# Mutating a minibinder against a DUF6795 protein

The target is a DUF6795 domain-containing protein from Teredinibacter sp. KSP-S5-2: MSMLFPKKVCLFSGFTGQITFEGKPLPNVRVKRSYSFENKHTEEETTTDDQGYFTFESAWAKTRAPFIAQFVVEQHIYVYYQETEYQVWSAGKLLENEFGEFGEGVERLKSFSCELTEEIRSLRLRPGLALTNCRWE

The starting binder is a 94-residue miniprotein: MDIEIPIYTNEIENGLMILVFIFGPDDLNVEDLKKKISESGIYVSSIAASEDTAMIFIRIKSKSPKELEKGKKKVKKILKKFKKEVKKKLKKKQ

Four binder strands lie against the target's strands and neighbouring loops. There the target offers nonpolar side chains (V72, L94, L129, L131), small residues (S90, A91, G92) and polar groups (E74, H76, S122, R124). No experiment stands behind the structures or binding outcomes here; all are predictions. Each design mutates the running best, initially the starting binder.

1. E4→A/F21→L. Binder E4 forms a salt bridge with target R124, while F21 rests on target L94, G128 and L129. The predicted change in binding is essentially none, so the starting binder stays. A4 loses the bridge, and L21 still reaches G128 and L129 but not L94. Neither lost contact seems essential, unless the two mutations offset each other.

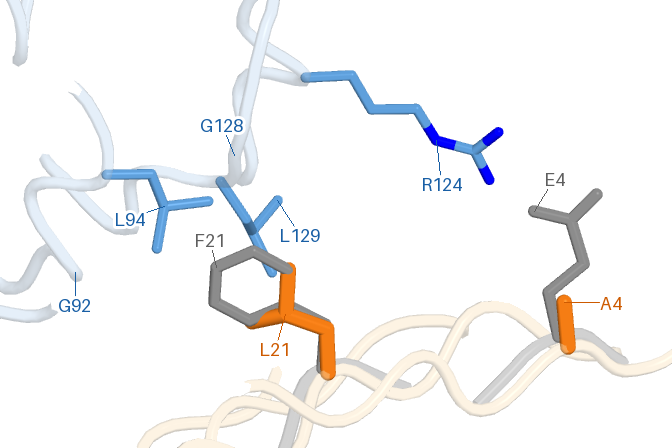
F21→L and E4→A near target L94, R124 and L129, with old side chains gray, new ones orange and the target's residues blue. In every panel, a dashed line is a polar contact in that particular model; a bond that most other predictions lack is treated as absent in the text.

2. N10→Q. In the binder's first strand, N10 hydrogen-bonds to the backbone of target Q70 and lies against V72. Under this mutation, predicted binding is better, and it becomes the running best. Q10 keeps the Q70 bond but gives up the V72 packing. The longer amide may reach the target's backbone more comfortably, though no new contact explains the gain.

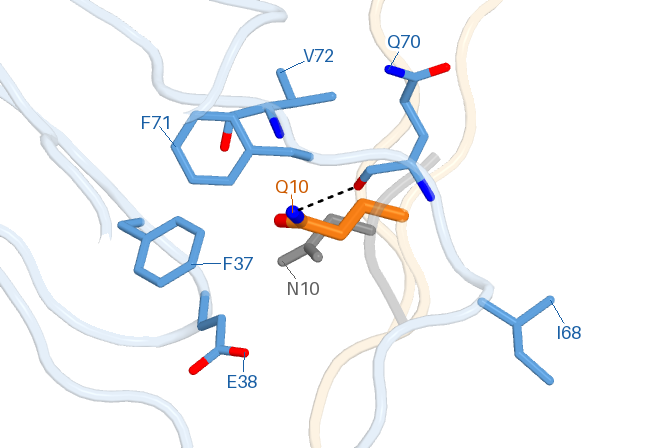
N10→Q beside target F37, E38, Q70 and V72.

3. F23→Q/T53→Y/A54→W. Binder F23 sits on target R124 and L129. T53 hydrogen-bonds to target S122 and meets L129 and L131, which A54 only grazes. If these mutations are introduced, binding is expected to weaken sharply, so they are dropped. Q23 has no lasting contact, Y53 packs without the hydrogen bond, and W54 adds little. Lost aromatic cover and added bulk are both plausible causes.

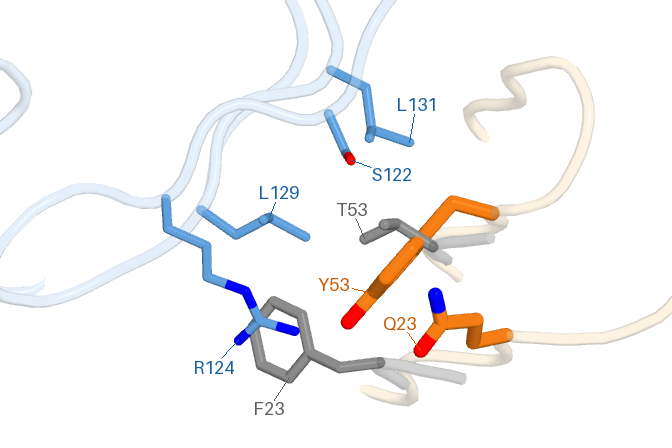
T53→Y and F23→Q around target S122, R124, L129 and L131.

4. S45→E/T53→A/M55→L. Binder S45 hydrogen-bonds to target E74, T53 to S122, and M55 spreads over target S90, A91, L129 and L131. This variant is predicted to bind more strongly than the running best, and replaces it. E45 bonds to target S36, despite lying near the like charge of E74. L55 retains S90 and A91, while A53 makes only light contact. Binder D52 takes over the S122 bond and S50 meets target I120. Smaller side chains at 53 and 55 may let the strand settle, but the credit cannot be divided.

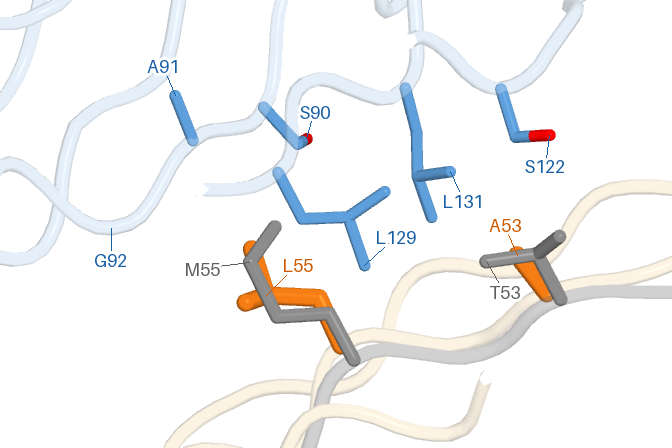
M55→L and T53→A with target S90, A91, S122, L129 and L131.

5. E4→V/A48→G/R59→E. Binder E4 pairs with target R124, A48 brushes target Q87, S90 and L131, and R59 hydrogen-bonds to the backbone of target E38. With these in place, the model appears to underperform the running best badly, and they are discarded. The binder shifts, losing those polar contacts and hydrogen bonds to target S36, N39 and H76. A new acid near E38 may be repelled, and glycine may loosen its strand.

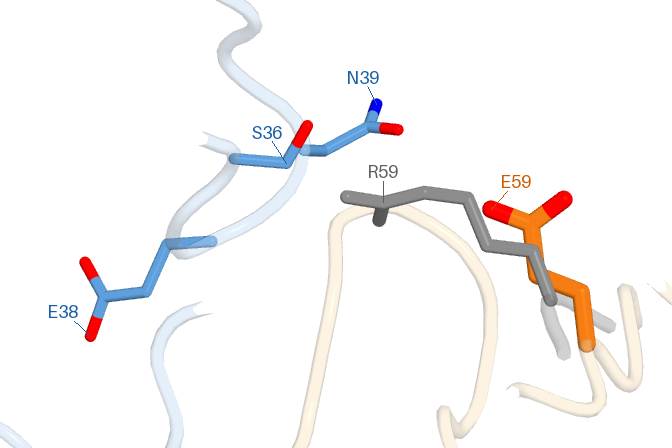
R59→E near target S36, E38 and N39.

6. E45→R. Binder E45 hydrogen-bonds to target S36 and sits close to the acidic E74. The predicted direction for binding is downward, so glutamate stays. R45 does form a salt bridge with E74, but the S36 bond goes, and binder R59 switches from target E38 to N39. The bridge may not repay the cost of accommodating a long, flexible side chain.

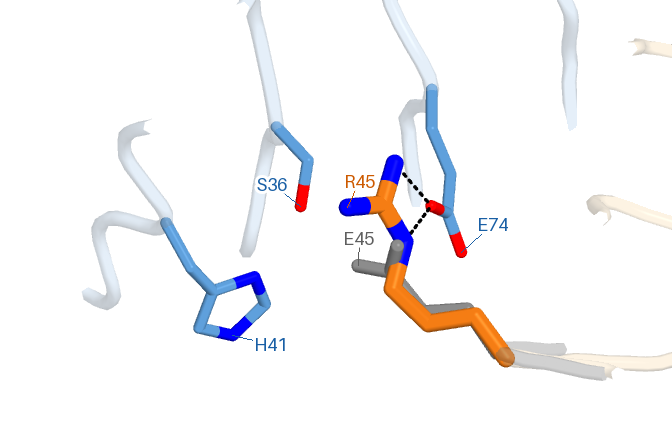
E45→R among target S36, H41 and E74.

7. L55→A/F57→Y. In the binder's fourth strand, L55 covers target S90 and A91, and F57 leans on target E74. Under this pair, modelled binding is worse, and the running best stands. Y57 adds hydrogen bonds to the backbone of target A91 and G92, but A55 lets go of S90 and A91, and binder S46 loses target H76. The new bonds may not compensate for the space leucine leaves empty.

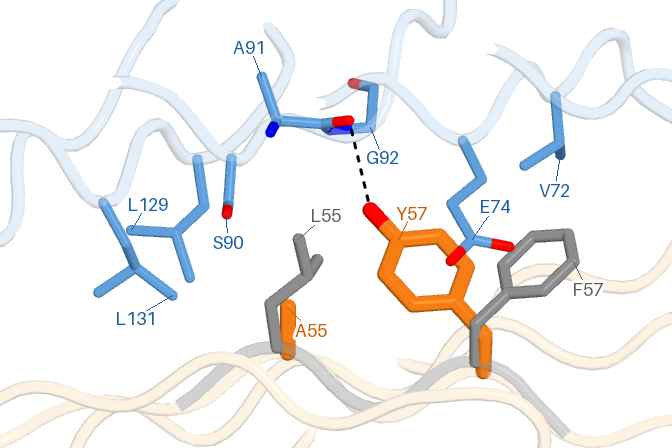
F57→Y and L55→A over target E74, S90, A91 and G92.

8. M17→N/F23→W/F57→H. Binder M17 contacts target V72, F23 contacts R124 and L129, and F57 contacts E74. If all three are mutated, binding is predicted to weaken, so none is kept. N17 trades V72 for the backbone of target E38, W23 extends to target L123, and H57 hydrogen-bonds to E74. Bonds to target S36 and N39 disappear. Polar replacements at 17 and 57 may sacrifice more nonpolar burial than their hydrogen bonds return.

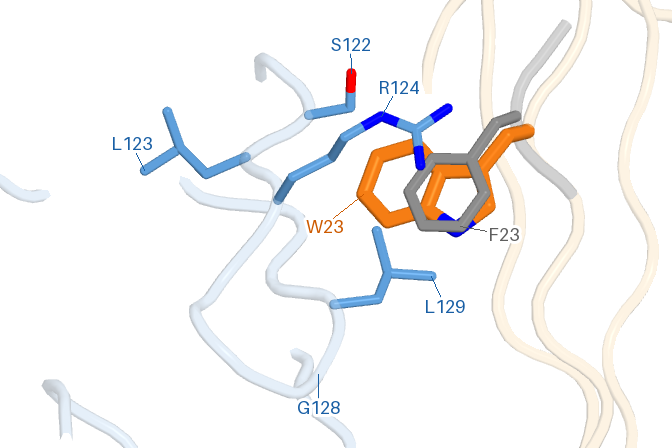
F23→W against target L123, R124 and L129.

9. M17→L/E45→Y. Binder M17 lies on target V72, and E45 bonds to target S36. The variant is predicted to bind far less strongly than the running best and is set aside. L17 misses V72 and only skims target E38, while Y45 presses on target E74 without the S36 bond. Branched leucine may lack methionine's reach, and a ring may suit this polar spot poorly.

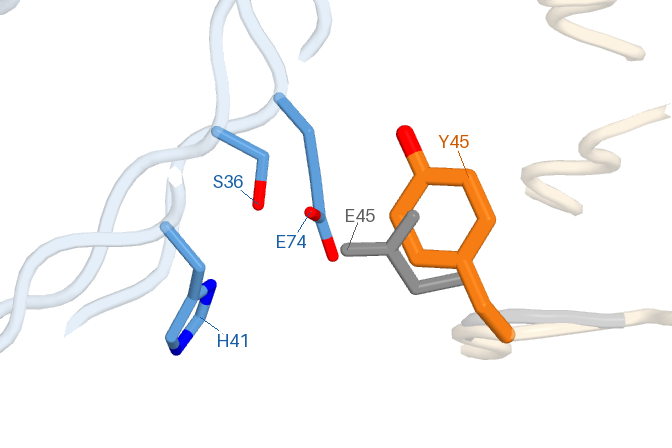
E45→Y next to target S36, H41 and E74.

10. M17→L/F23→Y. The contacts in play are binder M17 with target V72, and F23 with target R124 and L129. With this pair in place, the model appears to fall short of the running best, which stays. L17 again misses V72, and Y23 slips off L129, only grazing R124. Binder E51 also nears the like-charged target E119. Lost packing is a likely cause. The steeper fall in design 9, which shares L17, suggests that Y45 carries a cost of its own.

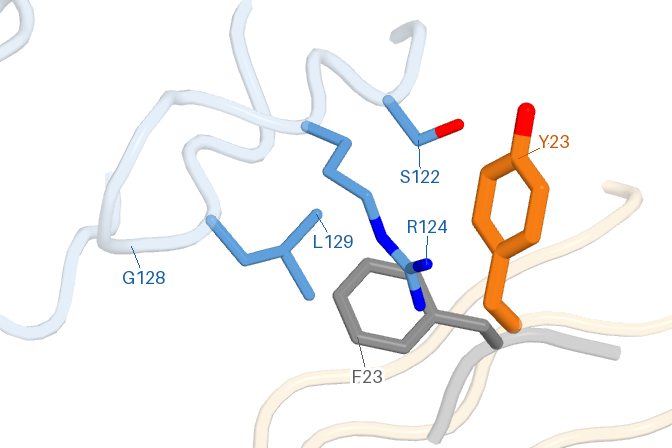
F23→Y near target S122, R124 and L129.

11. G41→D. Binder G41 sits in a loop with no lasting target contact. Predicted binding moves neither up nor down to speak of, and the mutation is not carried forward. D41 also stays clear of the target, which probably explains why the added charge matters so little.

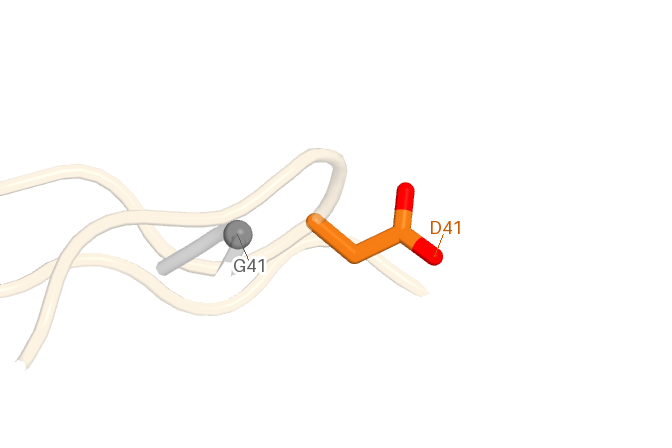
G41→D, with the old binder laid onto the new pose and no target residue close enough to draw.

12. Y8→N/S46→A/A49→Y. Binder Y8 rests on target Q70 and L94, S46 hydrogen-bonds to target E74 and H76, and A49 lightly touches target I120 and L131. Under these mutations, predicted binding is much worse, and they are dropped. The binder shifts, and none of the new side chains holds a contact. Removing an aromatic ring and a bonding hydroxyl together probably unseats it, though the bulk of Y49 could contribute.

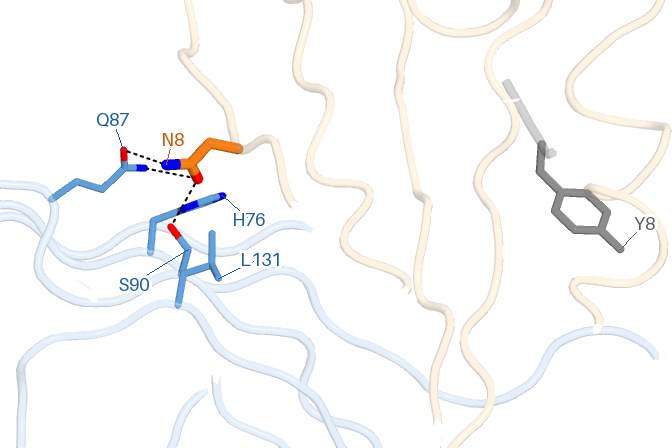
Y8→N, with the old binder laid onto the new pose and target H76, Q87, S90 and L131 drawn.

13. I22→Y. Binder I22, in the second strand, makes only glancing contact with target L129. If tyrosine goes in, binding is expected to weaken, so isoleucine remains. Y22 has no stable target contact, and binder E51 approaches target E119. Strand side chains alternate faces, so with 21 and 23 facing the target, 22 probably points inward, where a ring could disturb the binder's own packing.

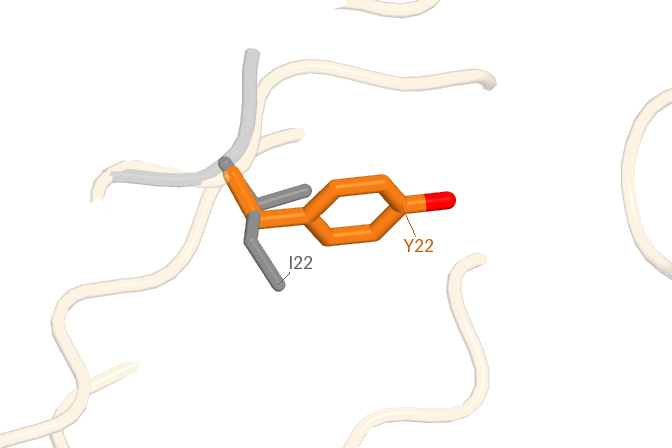
I22→Y, with no target residue close enough to draw.

14. F21→E/S50→A. Binder F21 covers target G92, L94, G128 and L129, and S50 meets target I120 and R121. This variant is predicted to bind more strongly than the running best and takes its place. E21 still lies along G128 and L129 and now hydrogen-bonds to the L129 backbone, while A50 keeps serine's contacts. Binder Q10 gains bonds to the backbone of target E38 and V72. These backbone bonds may drive the gain, though neither mutation is tested alone. Binder E45 loses target S36, so that bond seems dispensable.

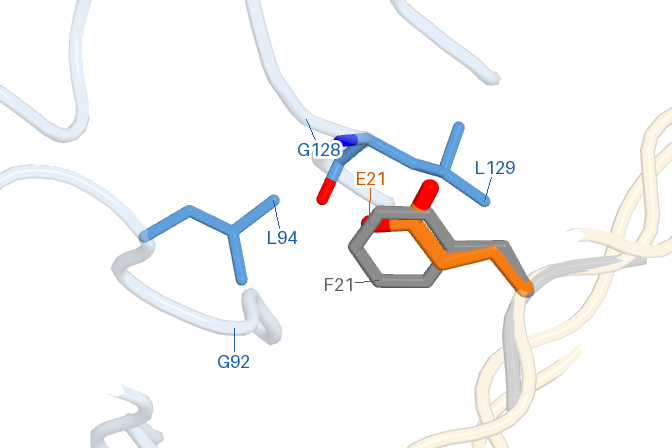
F21→E beside target G92, L94, G128 and L129.

15. E4→I/A50→L/L55→Y. Binder E4 bridges to target R124, A50 sits against target I120 and R121, and L55 covers target S90, A91, L129 and L131. With these in place, the model appears to trail the running best by a wide margin, and they are not kept. I4 loses the bridge, L50 spreads onto target S122 and L131, and Y55 retains only S90. Binder F57 leaves target G92. As design 1 tolerates losing the bridge, crowding at 50 or 55 is the likelier cause.

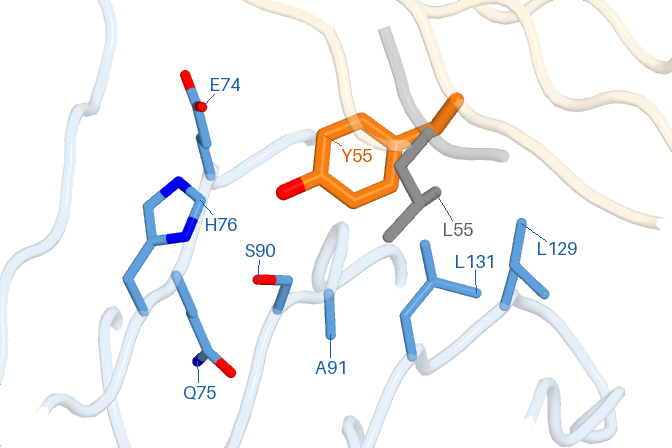
L55→Y among target S90, A91, L129 and L131.

16. T9→V. Binder T9, in the first strand, just brushes target Q70. The predicted effect on binding is negligible, and threonine stays. V9 brushes Q70 in the same way. The two side chains share a branched shape, and the hydroxyl apparently does little here.

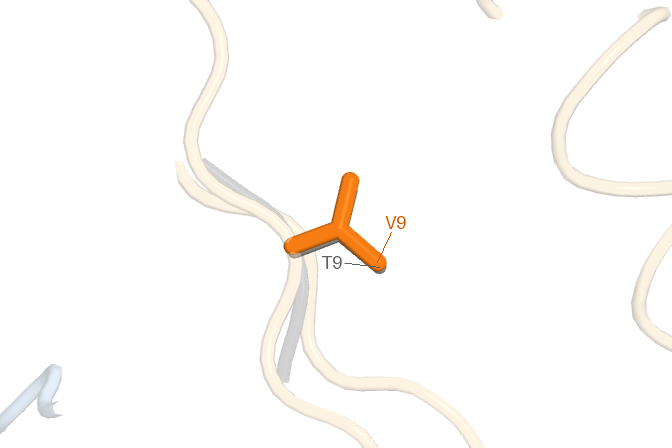
T9→V, with no target residue close enough to draw.

The overall best is design 14, which carries N10→Q/F21→E/S45→E/S50→A/T53→A/M55→L. It is predicted to bind far better than the starting binder, with a confidently modelled interface: MDIEIPIYTQEIENGLMILVEIFGPDDLNVEDLKKKISESGIYVESIAAAEDAALIFIRIKSKSPKELEKGKKKVKKILKKFKKEVKKKLKKKQ

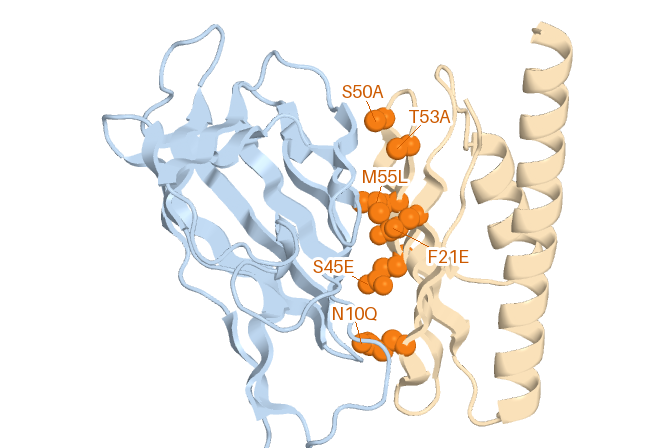
The whole final complex, with the target pale blue, the binder pale orange and side chains that differ from the start as orange spheres.

The predictions favor a binder that combines well-fitted packing with hydrogen bonds to the target's backbone. For those bonds, they favor glutamine at binder position 10, reaching target E38, Q70 and V72, and glutamate at 21, reaching L129. Binder S46 and D52 supply side-chain bonds to target E74, H76 and S122, and R59 meets the backbone of E38.

For packing, they favor an aromatic at binder position 8 over target Q70 and L94, methionine at 17 on V72, and phenylalanine at 23 on R124 and L129 and at 57 on E74 and G92. Position 55 appears to want a medium nonpolar side chain such as leucine, with small ones at 50 and 53. Most of these preferences come from combined mutations, so they are less certain than the one for Q10.

The predictions disfavor rings at binder positions 22, 45, 53 and 55, and shrinking 55 to alanine. Positions 9 and 41 tolerate the changes tried. Charge pairing alone is a poor guide: the salt bridge from binder E4 looks optional, and glutamate at 45 is predicted to beat arginine even beside the target's acidic E74.